# Reshaping a minibinder against a Flavobacteriaceae mobilization protein

The target is a mobilization protein from Flavobacteriaceae, or possibly one domain of it.

Target sequence: MFGLFKKHPNFNSPEDKLKHEMHTKIANRAILIYRESPLKGTMLEGRALVDGINQAKEFYSNRSISISEDYRVSRENTIKIIDECARSVYNELIES

Starting minibinder, 91 residues: SEIEIKRNLKNIDKELDEVEKYIDEVIKEYKEGGDKGEIKVVLKGIKRYLTSLYKQVEREAEASGSAKHQKLAAKLLKMIKRLIKKIDKYL

Every structure and binding outcome here is a computational prediction, and none comes from an assay.

## The site

The site spans a target loop (G41 to L44), the helix that follows it (including E45, R47 and V50), and the C-terminal stretch from R87 to S96. It mixes hydrophobic side chains with charged ones. The binder faces it with helix 1, helix 2 and the loop between them.

Each mutant is made from, and compared with, the baseline: the best design so far.

## V42->S and G45->P

With V42->S and G45->P in binder helix 2, computed binding goes down sharply. V42 rests against target R47 in the baseline, while G45 grazes target E45 and G46. The mutant cannot be placed reliably. Serine gives up hydrophobic surface and proline tends to break helices, so either could be responsible. The starting design remains the baseline.

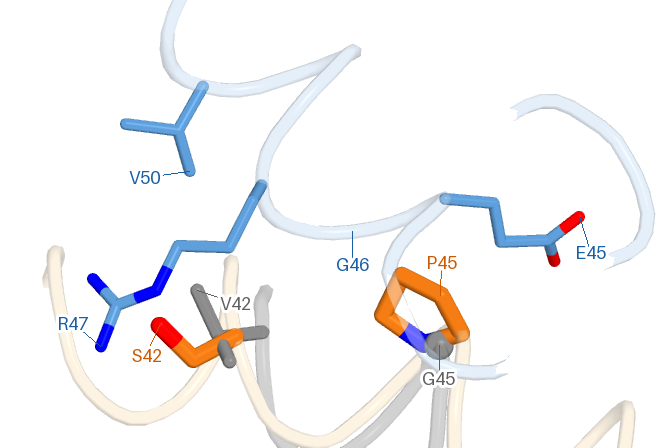
G45->P and V42->S overlaid on the baseline pose, with old side chains in gray, new ones in orange, and target E45, G46, R47 and V50 in blue. The close-ups each come from a single predicted structure, whose polar contacts are dashed; the text follows the consensus of the predictions, so the two can differ.

## K44->F and Y49->V

Combining K44->F and Y49->V in helix 2 is predicted to diminish binding. Binder K44 hydrogen-bonds to the backbone of target I94 and S96, which a phenylalanine side chain cannot do. Binder Y49 lies against target T42 and M43, which the shorter valine hardly reaches. Both losses plausibly matter, and neither replacement is kept.

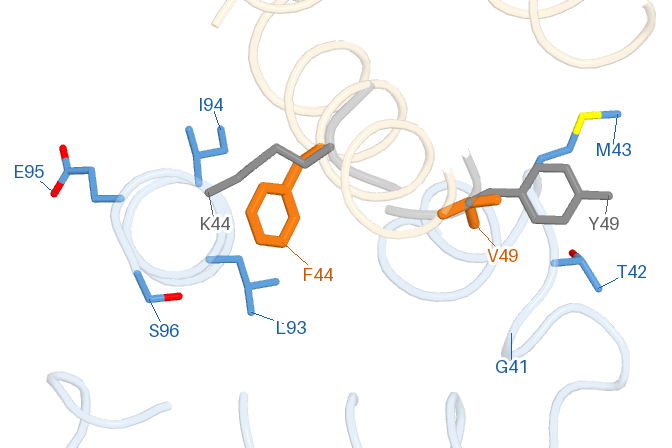
K44->F and Y49->V beside target G41 to M43 and L93 to S96.

## V19->A and I46->A

The mutant with V19->A in helix 1 and I46->A in helix 2 comes out ahead in the prediction. Position 19 still leans on target M43, and position 46 still only brushes it. The gains appear elsewhere: binder Y49 now meets target G41, and binder L50 meets M43. Smaller side chains may let the target loop settle closer, though neither replacement is tested alone. Both enter the baseline.

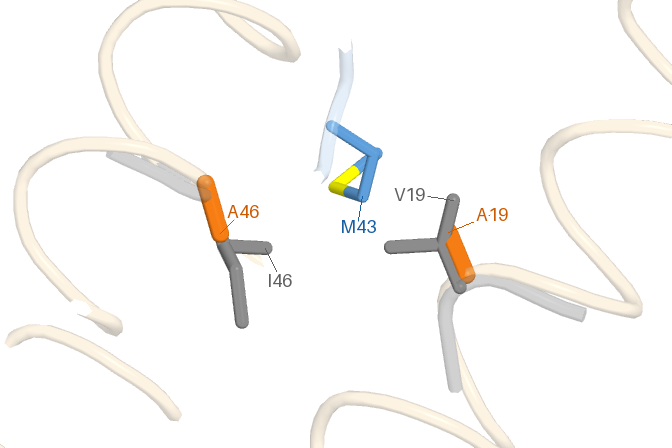
V19->A and I46->A around target M43.

## Y22->Q

The modelled interaction gets weaker with Y22->Q in helix 1. Glutamine keeps the tyrosine's contacts with target M43 and L44 but loses its hydrogen bond to target R47. The newly gained contacts of binder Y49 and L50 disappear, as does the packing of binder K44 against target I94. The rigid ring may therefore steady the wider interface. Y22 stays.

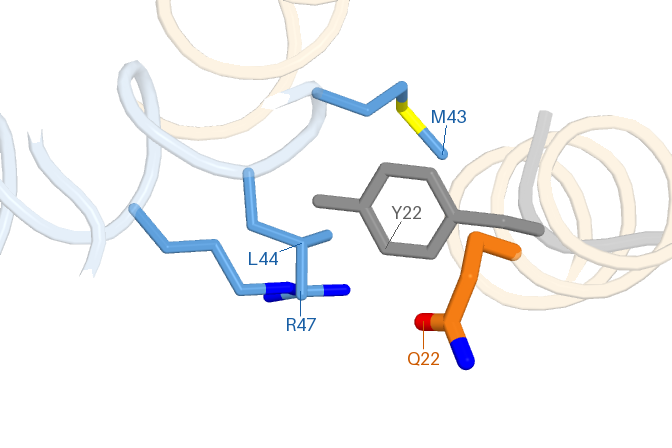
Y22->Q with target M43, L44 and R47.

## V41->I

With V41->I in helix 2, the design is less likely to bind, by the model. The valine nestles among target L49, V50, Y90 and L93. Isoleucine keeps these neighbors and adds target G46, while binder E38 and K44 gain hydrogen bonds. The contacts do not explain the decline, though crowding is one possibility. The baseline keeps valine.

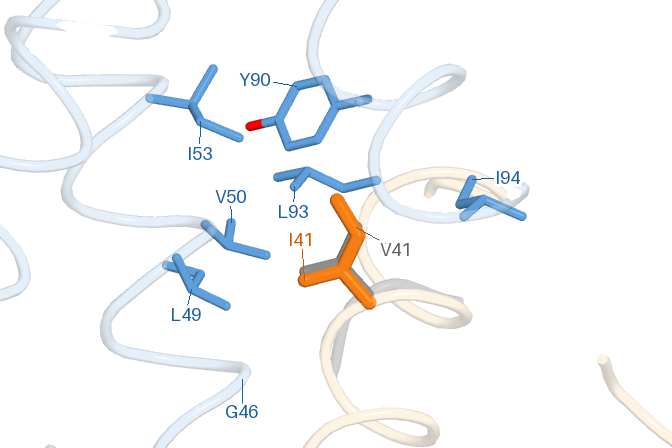
V41->I among target G46, L49, V50, Y90 and L93.

## A19->V and Y22->G

Pairing A19->V with Y22->G in helix 1 puts the mutant far behind in the prediction. Baseline A19 touches target M43, and Y22 engages target M43, L44 and R47; the mutant has no dependable binding geometry. Since the starting design accommodates valine at 19, suspicion falls mainly on glycine, which removes the ring and can loosen a helix. Both are discarded.

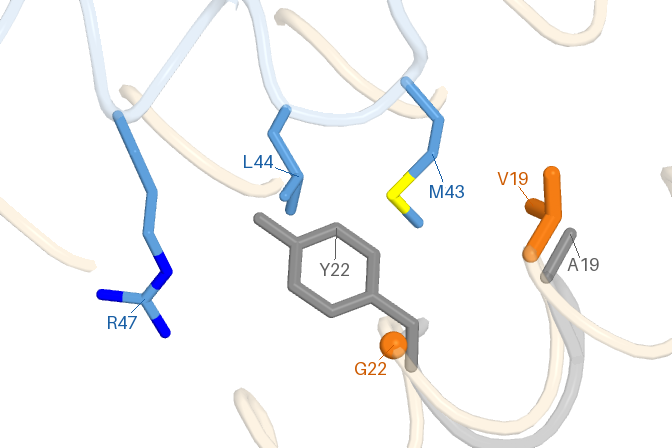
Y22->G and A19->V near target M43, L44 and R47.

## E38->A and Y49->I

With E38->A and Y49->I in helix 2, computed binding goes up. A38 retains contact with target V50 and Y90 but gives up the glutamate's hydrogen bond to target N54. I49 covers target G41, T42 and M43, as tyrosine does, and also reaches E45. Alanine's preference for helices or isoleucine's fit against the loop could account for the gain. Both are carried forward.

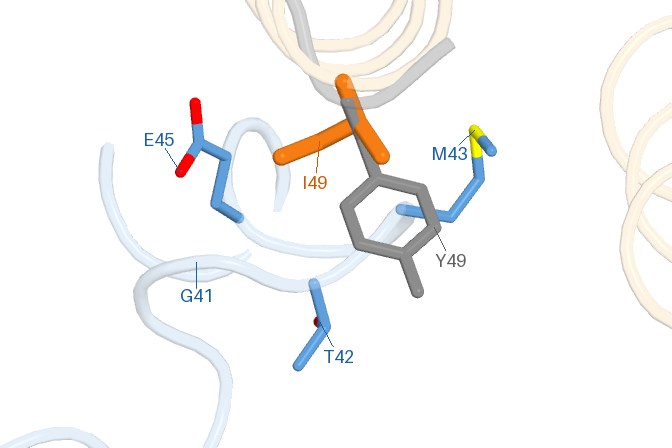
Y49->I against target G41, T42, M43 and E45.

## V26->A and L50->F

Together, V26->A in helix 1 and L50->F in helix 2 are predicted to diminish binding greatly. V26 only skims target R47, whereas L50 sits against target M43. No trustworthy arrangement emerges for the mutant. Phenylalanine may crowd the methionine, or alanine may weaken the binder's own packing. The baseline is unchanged.

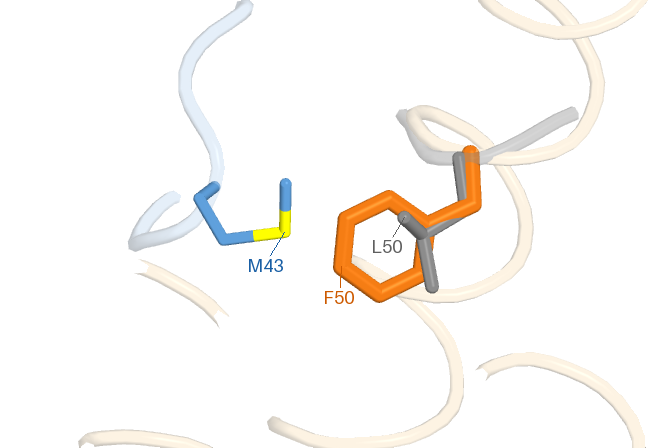
L50->F superimposed on the baseline pose beside target M43.

## V42->T

The modelled interaction gets much weaker with V42->T in helix 2. Valine presses against target R47, but threonine makes only glancing contact with target G46, R47 and V50. Binder Y22 also loses its hydrogen bond to R47. Because threonine has nearly valine's shape, the likely problem is a hydroxyl where a methyl group fits better. V42 is retained.

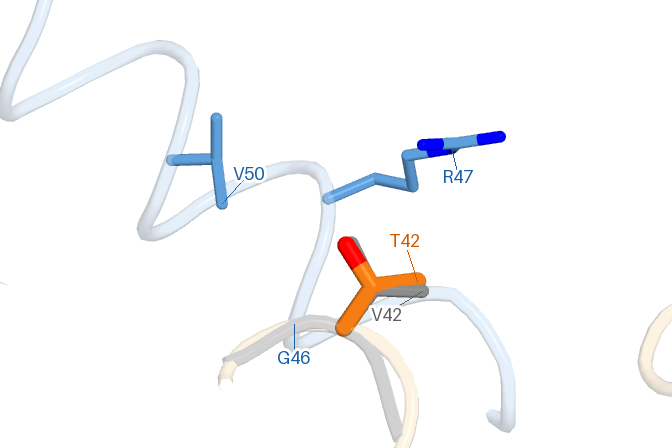
V42->T facing target G46, R47 and V50.

## V41->Y and K44->S

A mutant carrying V41->Y and K44->S in helix 2 is far less likely to bind, by the model. In this baseline, V41 sits among target V50, Y90, L93 and I94, and K44 bonds to the target's terminal backbone. The mutant's placement is uncertain. Tyrosine is probably too bulky, and serine may be too short to reach. Neither is adopted.

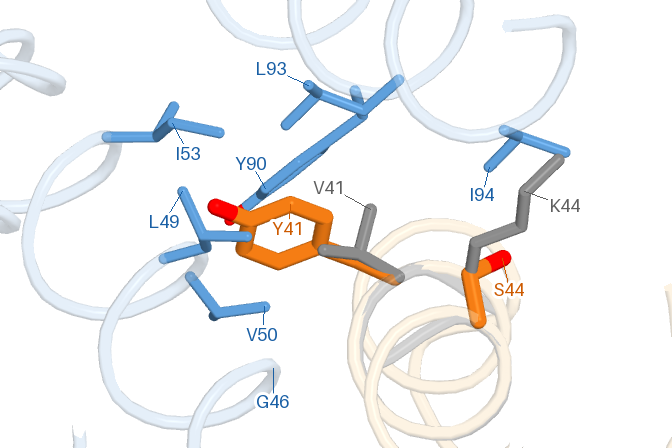
V41->Y and K44->S overlaid on the baseline pose with target V50, Y90, L93 and I94.

## V42->L

After V42->L in helix 2, computed binding goes down steeply. Valine's contact with target R47 gives way to a complex too uncertain to interpret. Leucine is also hydrophobic, but longer and differently branched. Read alongside the serine and threonine mutants, this suggests that position 42 needs to be both nonpolar and compact. Valine stays.

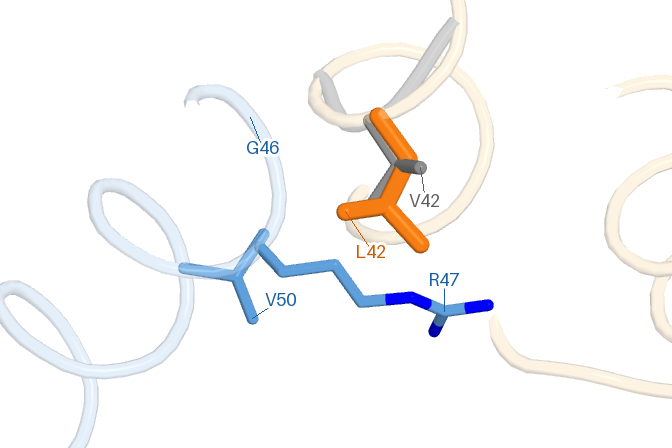
V42->L placed on the baseline pose near target G46, R47 and V50.

## V26->I and L53->I

The combination of V26->I in helix 1 and L53->I in helix 2 comes out far behind in the prediction. V26 has only marginal contact with target R47, as L53 has with target M43, yet the mutant finds no convincing fit. Such light contacts do not explain the result; the binder's internal packing may be disturbed. Both replacements are dropped.

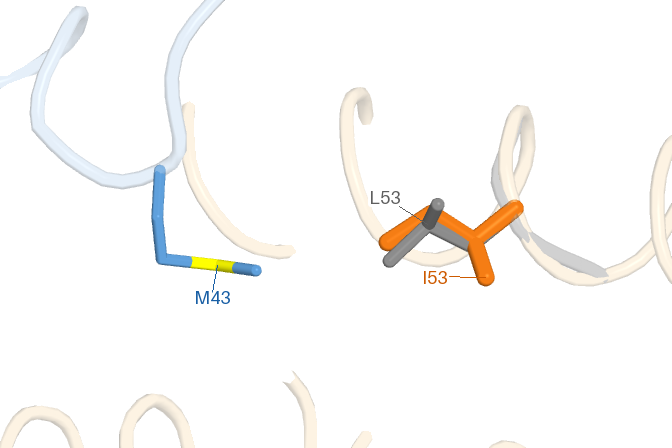
L53->I mapped onto the baseline pose next to target M43.

## A19->R

On its own, A19->R in helix 1 is predicted to diminish binding severely. Alanine lies directly against target M43, and with arginine the binder cannot be positioned with confidence. A long, charged side chain probably suits this hydrophobic spot poorly, whereas alanine and valine can both be accommodated. A19 remains.

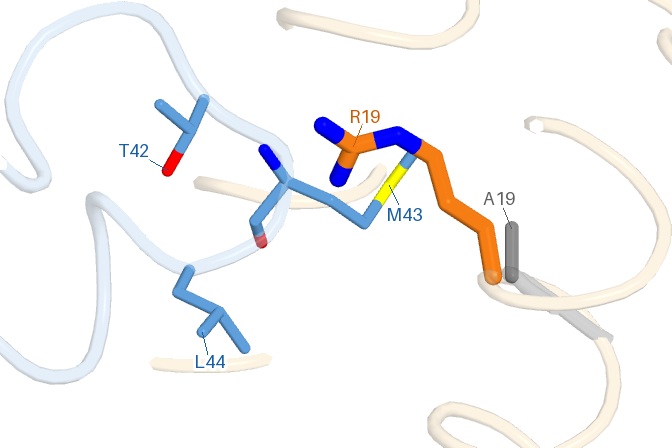
A19->R overlaid on the baseline pose by target T42, M43 and L44.

## K40->E and R48->Q

With K40->E and R48->Q in helix 2, the modelled interaction gets far weaker. Binder K40 lies along target I94, and binder R48 forms a salt bridge with target E45. The mutant yields no reliable complex. Neutral glutamine cannot preserve the salt bridge, but the charge reversal at 40 may also contribute. The baseline keeps both positive residues.

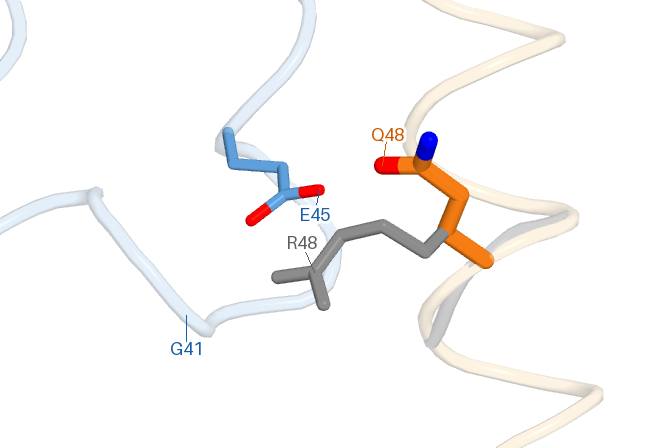
R48->Q superimposed on the baseline pose with target G41 and E45.

## A38->G

By the model, A38->G in helix 2 makes the design much less likely to bind. Alanine's methyl group meets target V50 and Y90, and without it no clear binding arrangement appears. Glutamate and alanine both offer side-chain carbon and favor helices, so glycine may cost packing and rigidity at once. Alanine is kept.

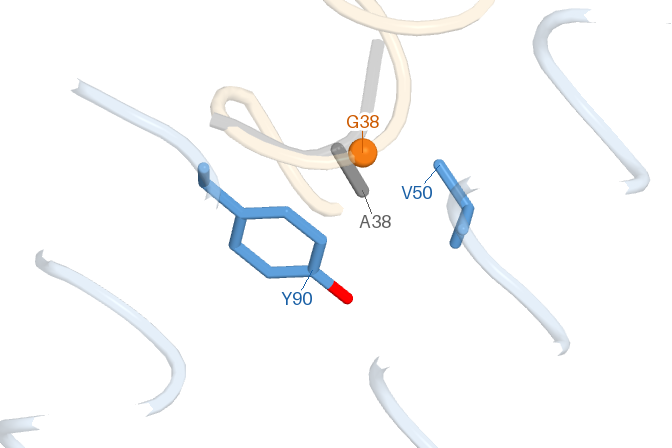
A38->G set on the baseline pose beside target V50 and Y90.

## G37->L

The replacement G37->L in helix 2 is predicted to boost binding. Glycine scarcely contacts target R87, Y90 and I94, while leucine settles against these residues and N91 too. It appears to fill unused space along the target's C-terminal helix, and it may also stabilize the binder's own helix. This mutant becomes the baseline.

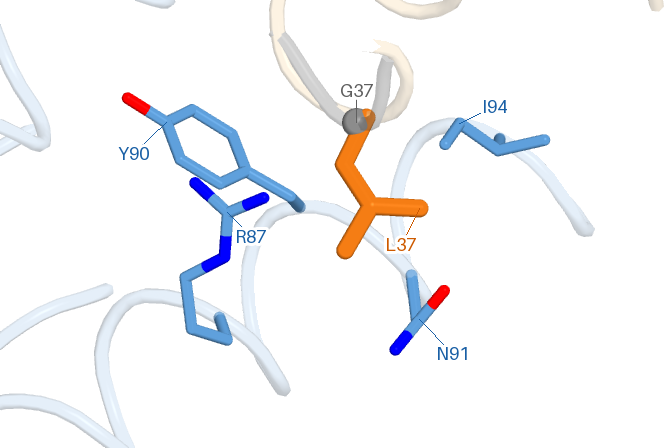
G37->L with target R87, Y90, N91 and I94.

## E15->R and L50->G

When E15->R in helix 1 accompanies L50->G in helix 2, computed binding goes down a long way. E15 only brushes target M43, while R15 hydrogen-bonds to the backbone of target G41. Binder V42 gains contact with target G46, and binder L83 with M43. However, G50 hardly reaches M43, and binder Y22 no longer packs against it. Losing the leucine and tyrosine packing probably outweighs the additions. Neither replacement is kept.

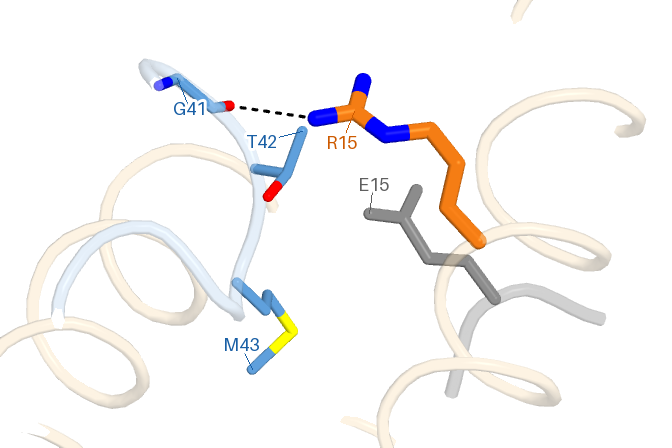
E15->R near target G41, T42 and M43.

## The final design

The best design carries V19->A, G37->L, E38->A, I46->A and Y49->I. It comes out far ahead of the start in the prediction, with a confidently modelled interface.

Final sequence: SEIEIKRNLKNIDKELDEAEKYIDEVIKEYKEGGDKLAIKVVLKGAKRILTSLYKQVEREAEASGSAKHQKLAAKLLKMIKRLIKKIDKYL

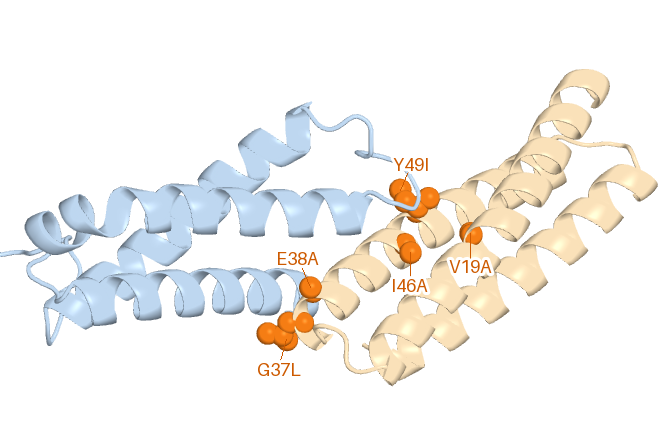
The whole final complex, with the target in pale blue, the binder in pale orange, and side chains that differ from the start as orange spheres.

## What this target wants from a binder

Around target M43, the predictions favor small binder residues at 19 and 46, with aliphatic I49 and L50 against the loop. The replacements at 19, 46 and 49 arrive in pairs with other changes or each other, so their individual contributions remain uncertain.

At target R47, they favor binder Y22 for its ring and hydrogen bond, beside a compact, nonpolar V42. Toward target V50 and the C-terminal helix, they favor valine at 41, alanine over glycine at 38, and leucine filling the space at 37.

Charged residues complete the modelled interface. Binder E29, D35 and R48 pair with target R47, R87 and E45, respectively, while binder K40 rests on target I94 and K44 bonds to the terminal backbone. None of these is tested alone.

The predictions argue against enlarging binder position 41 or 42, making 42 polar, or placing arginine at 19. Every mutant that introduces glycine or proline into an interface helix also falls far behind. Extra contacts alone are no guarantee of better computed binding: added bulk seems to help where there is room for it.